Nanobody edits against a Xanthomonadales HIT domain-containing protein

The target is a HIT domain-containing protein from a Xanthomonadales bacterium.

Target sequence: MSITLDPRLADECLVLQASAHGWILLRDEARFPWCLWVPRSDAVEFHRLEGSLQRLTLSVVARLGQLIAAEPDVEKVNVAALGNIVRQQHWHVVGRHENDPQWPGPPFGLPRQPCSPALLTARSERLRQGLISSADPLTPQP

Starting nanobody, numbered sequentially rather than by an antibody scheme: QVQLVESGGGLVQAGGSLRLSCAASGSISSFYQVGWYRQAPGKQRELVAAIMYSGRIVYADSVKGRFTLSRDNAKNTVYLQMNSLKPEDTAVYYCNVIKEGTYWGQGTQVTVSS

Predicted starting complex, target first:
Amino acid sequence: MSITLDPRLADECLVLQASAHGWILLRDEARFPWCLWVPRSDAVEFHRLEGSLQRLTLSVVARLGQLIAAEPDVEKVNVAALGNIVRQQHWHVVGRHENDPQWPGPPFGLPRQPCSPALLTARSERLRQGLISSADPLTPQP
Amino acid sequence: QVQLVESGGGLVQAGGSLRLSCAASGSISSFYQVGWYRQAPGKQRELVAAIMYSGRIVYADSVKGRFTLSRDNAKNTVYLQMNSLKPEDTAVYYCNVIKEGTYWGQGTQVTVSS
């Protein structure tokens, strides 16, 4: 039985990486640099994930936090898992700054603003390069 | 398990054109992302172009306006039309698809002579 990525998550994102453990996505979102981690599991809730995937999830989220923190103008990283609309478990890692459109509130609730082609490309290349670092056990060698 | 067969590479003079093809096993309409990467000697593999699940196409800045990515779902084939080729486009070009995992072709050499 193969667990697939929910189309509603795929529709808004560029895929940075897919593996046996899950998907790393970059949201096509101009307002904030915004990654998702989607563990490959039918468990809707984090507390129901198999323990090794729980630990991997925390490791992936921490790595994404490092990469997002290095993005231009990021002053703070938000990490969240909600799933009230798309039930497939997914983790948000979002770069914030005091002048962003929703500060100090959470980054949810306003319509997505698609990136310009240049912005999407620049973010995707920086993040992809960070993910292929040899120190990340989640990233298979290309 | 997705298998990818690339074709269309070769030697071409600067200013010329090539069309790369990548035939996939299985239906490409079900993939989350399809596209092309390239790797020049001594450089890291870099994105050339990708079709996102939404249908939006992303191009590297260095190829924008010269390369066109397309797909033919009936033939399960992805194409990269490369026009106005430059010596700096010389690289091994890899077909890439994303589904339950990340899949790569074996690569096809493109060499652009000045």

Every structure and outcome here is a computed prediction about the interface, and none is a laboratory measurement.

Step 1. The edits to the starting nanobody are Y32L in CDR1 and Y59R in the framework. Y32 rests against target L5 and A10 and hydrogen-bonds to the L5 backbone, while the Y59 backbone bonds to target T121. In silico, affinity improves over the start. L32 keeps only the L5 packing, and R59 keeps the T121 bond. The backbone bonds from binder R45 to target R128 and from binder K99 to target W23 disappear. The contacts do not explain the gain, and neither edit can be credited alone. This variant becomes the current lead.

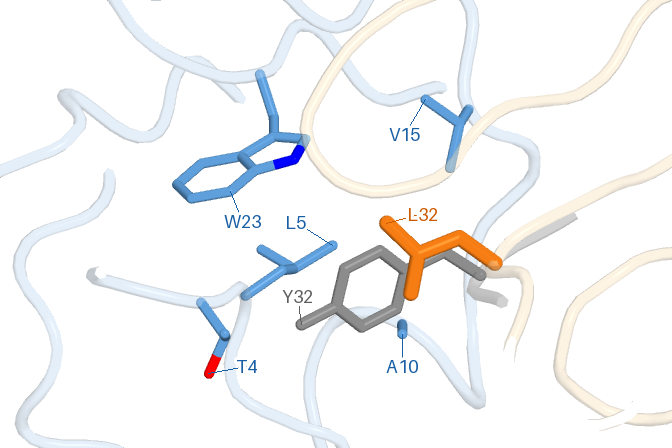
Y32L near target T4, L5, A10, V15 and W23, with the old side chain gray, the new one orange and target residues blue. Throughout, dashed lines are the polar contacts of just the one model drawn; only those that persist from model to model count as bonds in the text.

Step 2. The edit is Y53F in CDR2, where the tyrosine lies against target helix residues P7, A10 and D11. The prediction for Y53F is a neutral change. Phenylalanine covers the same three residues, which suggests that the ring does the work and the hydroxyl is dispensable. The current lead keeps Y53.

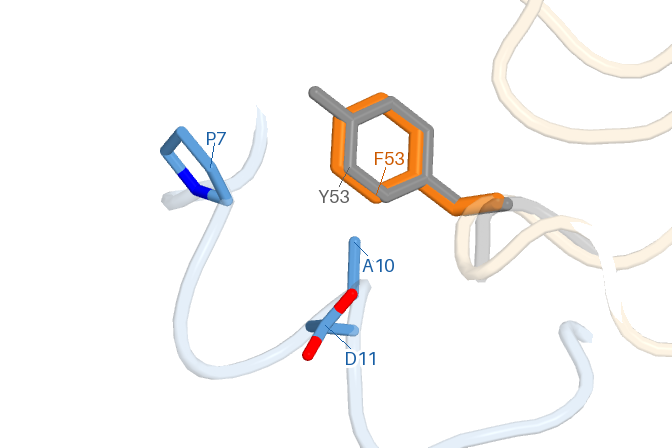
Y53F beside target P7, A10 and D11.

Step 3. Y53H and V58I are made together in CDR2. Y53 covers target P7, A10 and D11, and V58 meets target L120 in the starting model. Predicted affinity stays about the same. H53 retains P7 and A10 and hydrogen-bonds to D11, while I58 touches target L14. Binder R45 regains its bond to target R128, and binder L47 and M52 reach target E125 and L120, respectively. A smaller aromatic ring seems acceptable at 53, although the edits could offset each other. Neither is kept.

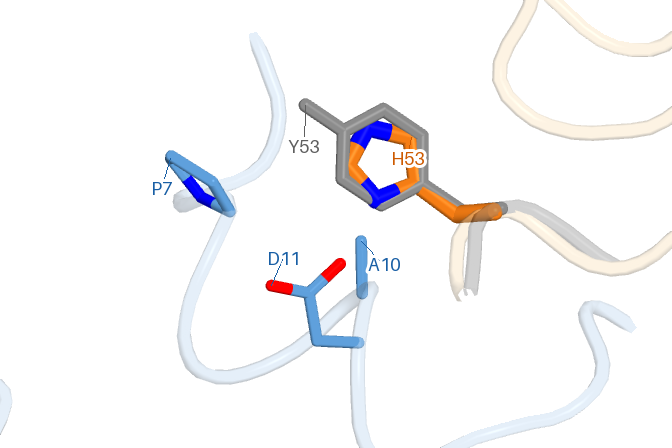
Y53H with target P7, A10 and D11.

Step 4. Y53E replaces the ring against target P7, A10 and D11, and E100Y changes a CDR3 residue whose backbone bonds to target R40. In silico, affinity falls far below that of the current lead. The model finds no reliable placement for the nanobody, so new contacts cannot be read. A carboxylate near target D11 may be unfavorable, but its effect cannot be separated from that of the bulky tyrosine at 100. Both edits are dropped.

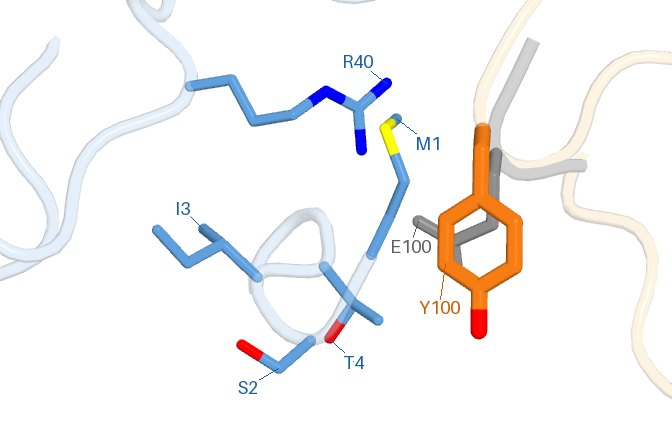
E100Y with target M1, S2, I3, T4 and R40.

Step 5. The edits are M52L in CDR2 and E100Q in CDR3. M52 touches target C13 and L14, and E100 has its backbone bond to target R40. The computed verdict for the pair is an improvement. L52 sits against L14, while Q100 keeps the R40 bond and adds target T4. Binder L32 and L47 gain target V15 and E125, respectively, and binder R45 bonds to target R128 again. Leucine may fit the nonpolar patch with less flexibility to lose, or removing the charge at 100 may help. Both edits enter the current lead.

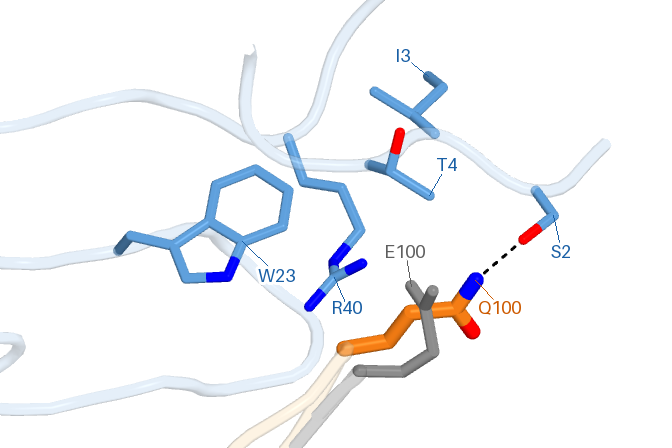
E100Q among target S2, I3, T4, W23 and R40.

Step 6. L52F puts an aromatic ring in place of the leucine touching target L14. Predicted affinity goes down sharply. F52 reaches target C13, L14 and L120, and target R128 trades its bond with the binder R45 backbone for one with binder Y37. Although the ring touches more of the target, its rigid bulk may shift the surrounding interface out of its better fit. L52 stays.

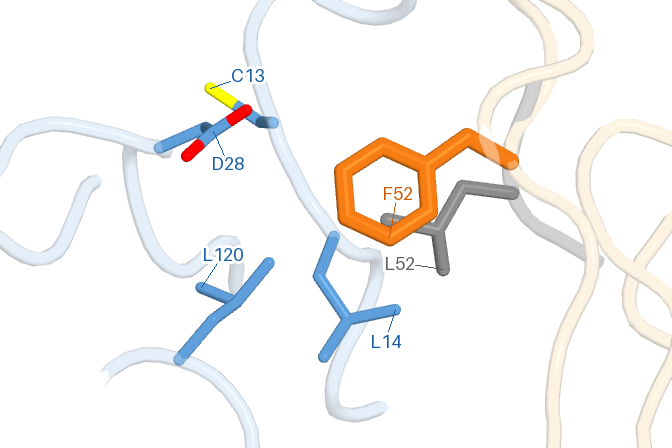
L52F near target C13, L14, D28 and L120.

Step 7. The edits are L32S and R59V. L32 lies against target L5 and V15, and the R59 backbone bonds to target T121. In silico, affinity declines steeply relative to the current lead. S32 makes no stable contact, and V59 only grazes target P117. Serine is probably too small and polar to cover the two nonpolar side chains, though the change at 59 may share the blame. Neither edit is carried forward.

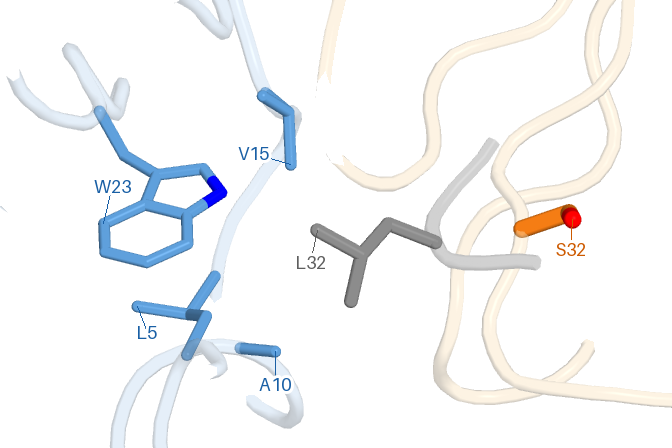
L32S with target L5, A10, V15 and W23.

Step 8. L32Y restores the original tyrosine where leucine contacts target L5 and V15, and Y53R replaces the ring over target P7, A10 and D11. The prediction for this pair is a large setback. Y32 bonds to the L5 backbone and touches target L5 and W23. R53 keeps A10 and forms a salt bridge with D11, but leaves P7. Binder Q33 and Q44 pick up target L14 and Q129, respectively. Lost nonpolar packing at either edited position may outweigh these additions. The current lead is unchanged.

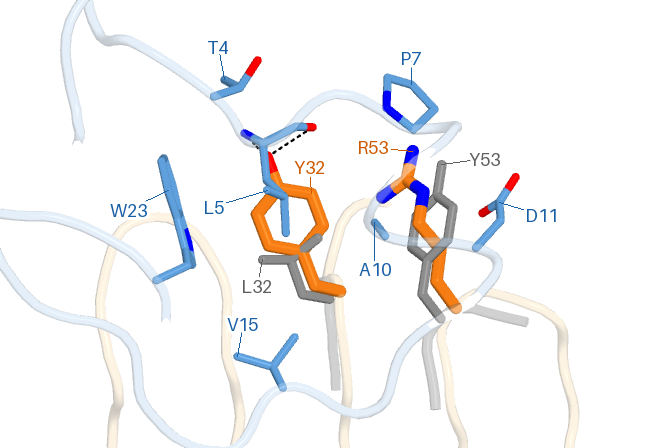
L32Y and Y53R with target T4, L5, P7, A10, D11, V15 and W23.

Step 9. L52A shortens the side chain against target L14 to a methyl group. Predicted affinity holds roughly level. A52 only brushes target C13 and L14. At target R128, binder Y37 switches from packing to a hydrogen bond, L47 makes contact and R45 loses its bond. Binder Q100 bonds to the target L5 backbone, and binder L32 loses target V15. Position 52 appears to tolerate spare room better than extra bulk, perhaps because other contacts adjust. The current lead retains L52.

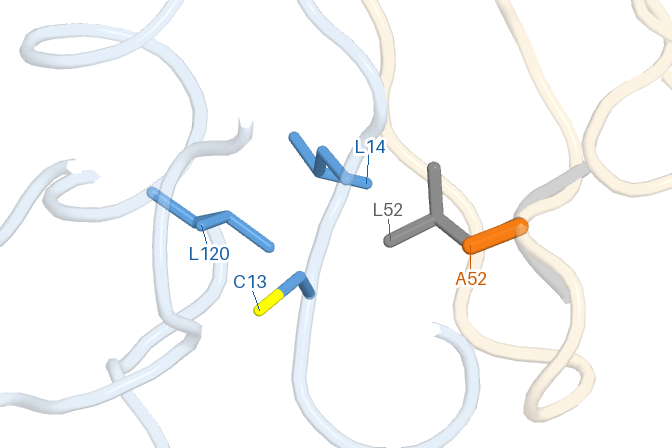
L52A beside target C13, L14 and L120.

Step 10. S54G removes the side chain of a CDR2 serine that only lightly contacts target D11. In silico, affinity drops far below that of the current lead. G54 has no persistent target contact, and binder L32 loses target V15. These small changes hardly explain so large a decline. One possibility is that glycine loosens the loop that positions the neighboring Y53. S54 stays.

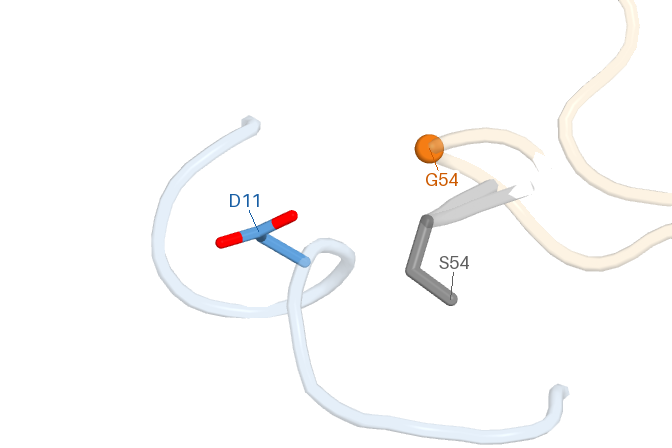
S54G next to target D11.

Step 11. Y53N substitutes a small amide for the ring on target P7, A10 and D11. The computed verdict for Y53N is a major setback. N53 touches A10 and hydrogen-bonds to D11 but misses P7, and binder L32 loses target V15. Histidine also bonds to D11 in step 3 yet keeps P7, so the missing ring against the proline is a likely cause. The edit is discarded.

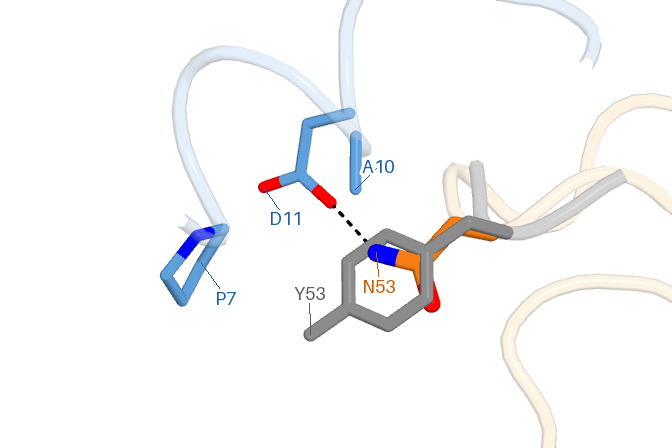
Y53N with target P7, A10 and D11.

Step 12. The edit is Q33L in CDR1, where glutamine both lies against target V15 and hydrogen-bonds to its backbone. Predicted affinity goes down. L33 contacts target L14 instead, and binder I98 gains target A18. A leucine side chain cannot hydrogen-bond to the backbone of this strand, and the added nonpolar contacts apparently do not compensate. Q33 remains in the current lead.

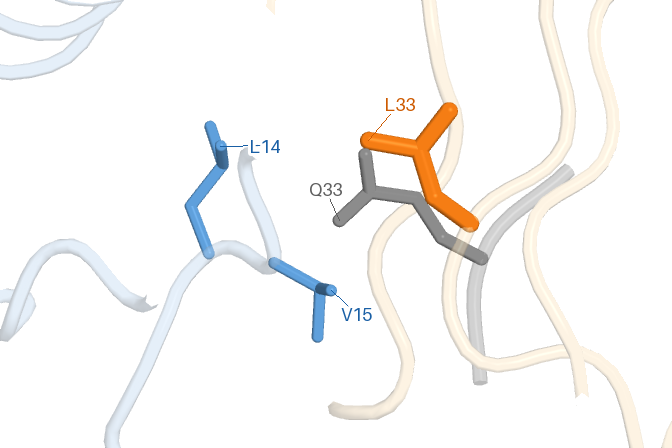
Q33L beside target L14 and V15.

Step 13. Q33V is paired with V58H. Q33 holds target V15 by packing and a bond to its backbone, and V58 now sits among target L14, L120 and T121. In silico, affinity declines greatly relative to the current lead. No dependable bound arrangement emerges, so any explanation is tentative. Valine cannot supply the glutamine's hydrogen bond, and histidine may be too large or polar for the site at 58. Neither edit is kept.

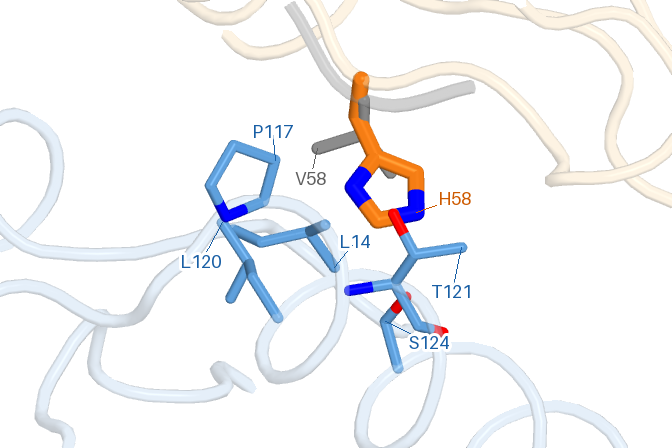
V58H, with the variant laid onto the earlier design's pose, near target L14, P117, L120, T121 and S124.

Step 14. Y53R is now made alone, replacing the tyrosine over target P7, A10 and D11. The prediction for Y53R is a large setback. Arginine touches A10 and D11 and forms a salt bridge with D11, but the P7 contact is gone. Charge pairing seems a poor substitute for the ring, and this edit alone could account for the decline in step 8. Y53 stays.

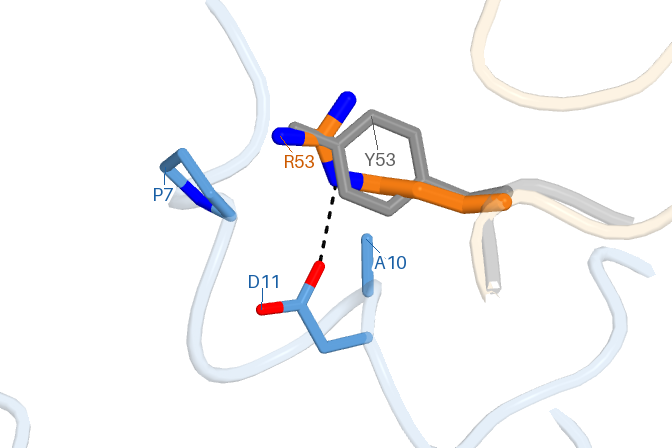
Y53R near target P7, A10 and D11.

Step 15. G101L adds a side chain in CDR3, where glycine makes only glancing contact with target A18 and R40. Predicted affinity goes up. L101 settles against target S19, while the backbone bond from binder R59 to target T121 is lost. Leucine probably covers surface that glycine leaves open, and it may also restrict the loop's motion. G101L joins the current lead.

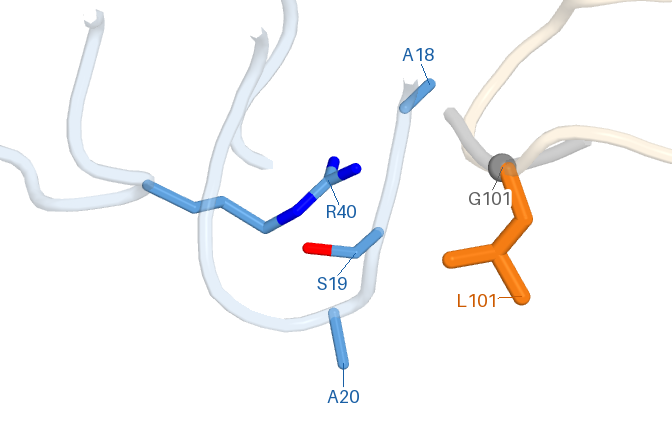
G101L with target A18, S19, A20 and R40.

Step 16. The edits are R56T in CDR2 and I98M in CDR3. R56 forms a salt bridge with target D28, bonds to the target C115 backbone and lies against target L120, while I98 touches target V15. In silico, affinity declines relative to the current lead. T56 makes no lasting contact, M98 keeps V15, and binder K99 regains its backbone bond to target W23. Losing the arginine's reach and charge is the likelier cause, although the edits are not tested separately. Both are dropped.

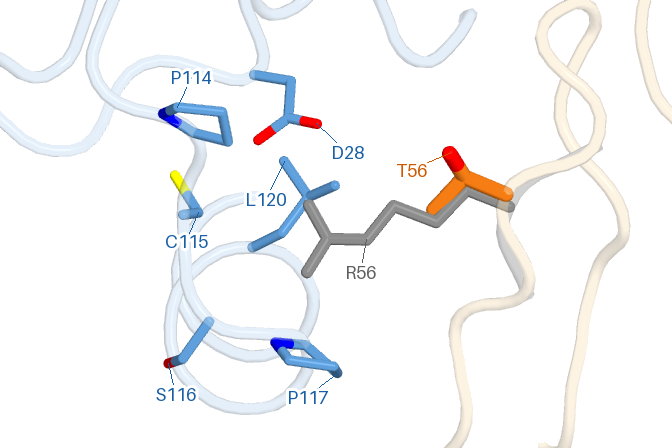
R56T near target D28, P114, C115, S116, P117 and L120.

Step 17. Y53E is made alone, exchanging the ring against target P7, A10 and D11 for an acidic side chain. The computed verdict is a severe setback. E53 retains only A10. Binder L32 loses target V15 and binder R56 loses target L120, while binder Q100 gains a hydrogen bond to target R40. Lost ring packing and repulsion from D11 probably both contribute, and this edit may suffice to explain the decline in step 4. The current lead stands.

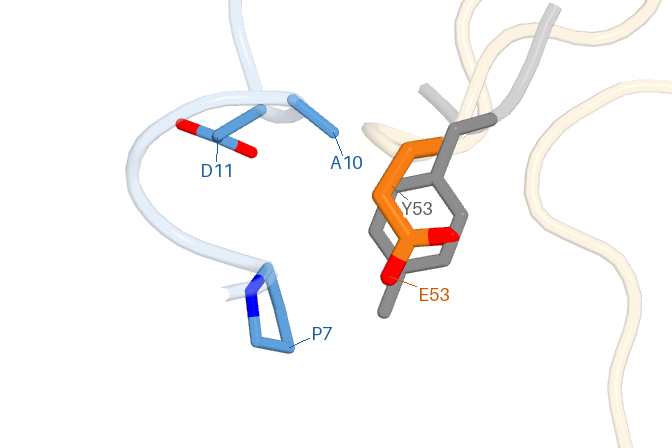
Y53E beside target P7, A10 and D11.

The best design overall comes from step 15 and carries Y32L, M52L, Y59R, E100Q and G101L. Its predicted binding is far better than that of the start, and its interface is modelled with confidence.

Final sequence: QVQLVESGGGLVQAGGSLRLSCAASGSISSFLQVGWYRQAPGKQRELVAAILYSGRIVRADSVKGRFTLSRDNAKNTVYLQMNSLKPEDTAVYYCNVIKQLTYWGQGTQVTVSS

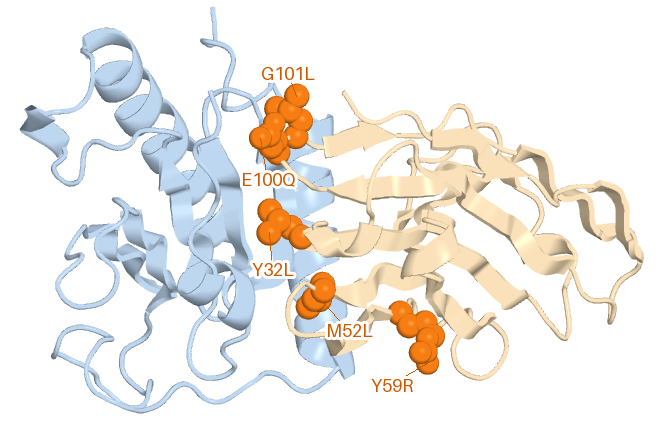
The whole final complex, with the target pale blue, the binder pale orange and side chains that differ from the start as orange spheres.

The predictions favor an aromatic ring at binder position 53 that covers target P7 and A10. Tyrosine and phenylalanine both serve, and histidine appears acceptable alongside V58I. They also favor polar side chains that reach specific partners: Q33 for the target V15 backbone and, on the evidence of a paired edit, R56 for target D28 and the C115 backbone.

Elsewhere the predictions favor moderately sized nonpolar side chains. Leucine at 101, against target S19, is the only gain traced to a single edit. L32 on target L5 and V15 and L52 on target L14 each arrive in a favorable pair, with R59 and Q100 respectively, so their separate contributions are unknown. Binder V58 and I98 add packing against target L120 and V15, and binder Q100 and T102 hydrogen-bond to target R40 and A18. Framework residues Y37, R45 and L47 meet the target helix bearing E125, R128 and Q129.

The predictions disfavor asparagine, arginine or glutamate at 53, phenylalanine at 52, glycine at 54 and leucine at 33. Serine at 32, valine at 33, threonine at 56 and histidine at 58 are suspect, though each is seen only in a pair. Against this target, modelled binding benefits more from keeping the ring on P7 than from adding a hydrogen bond or salt bridge to D11.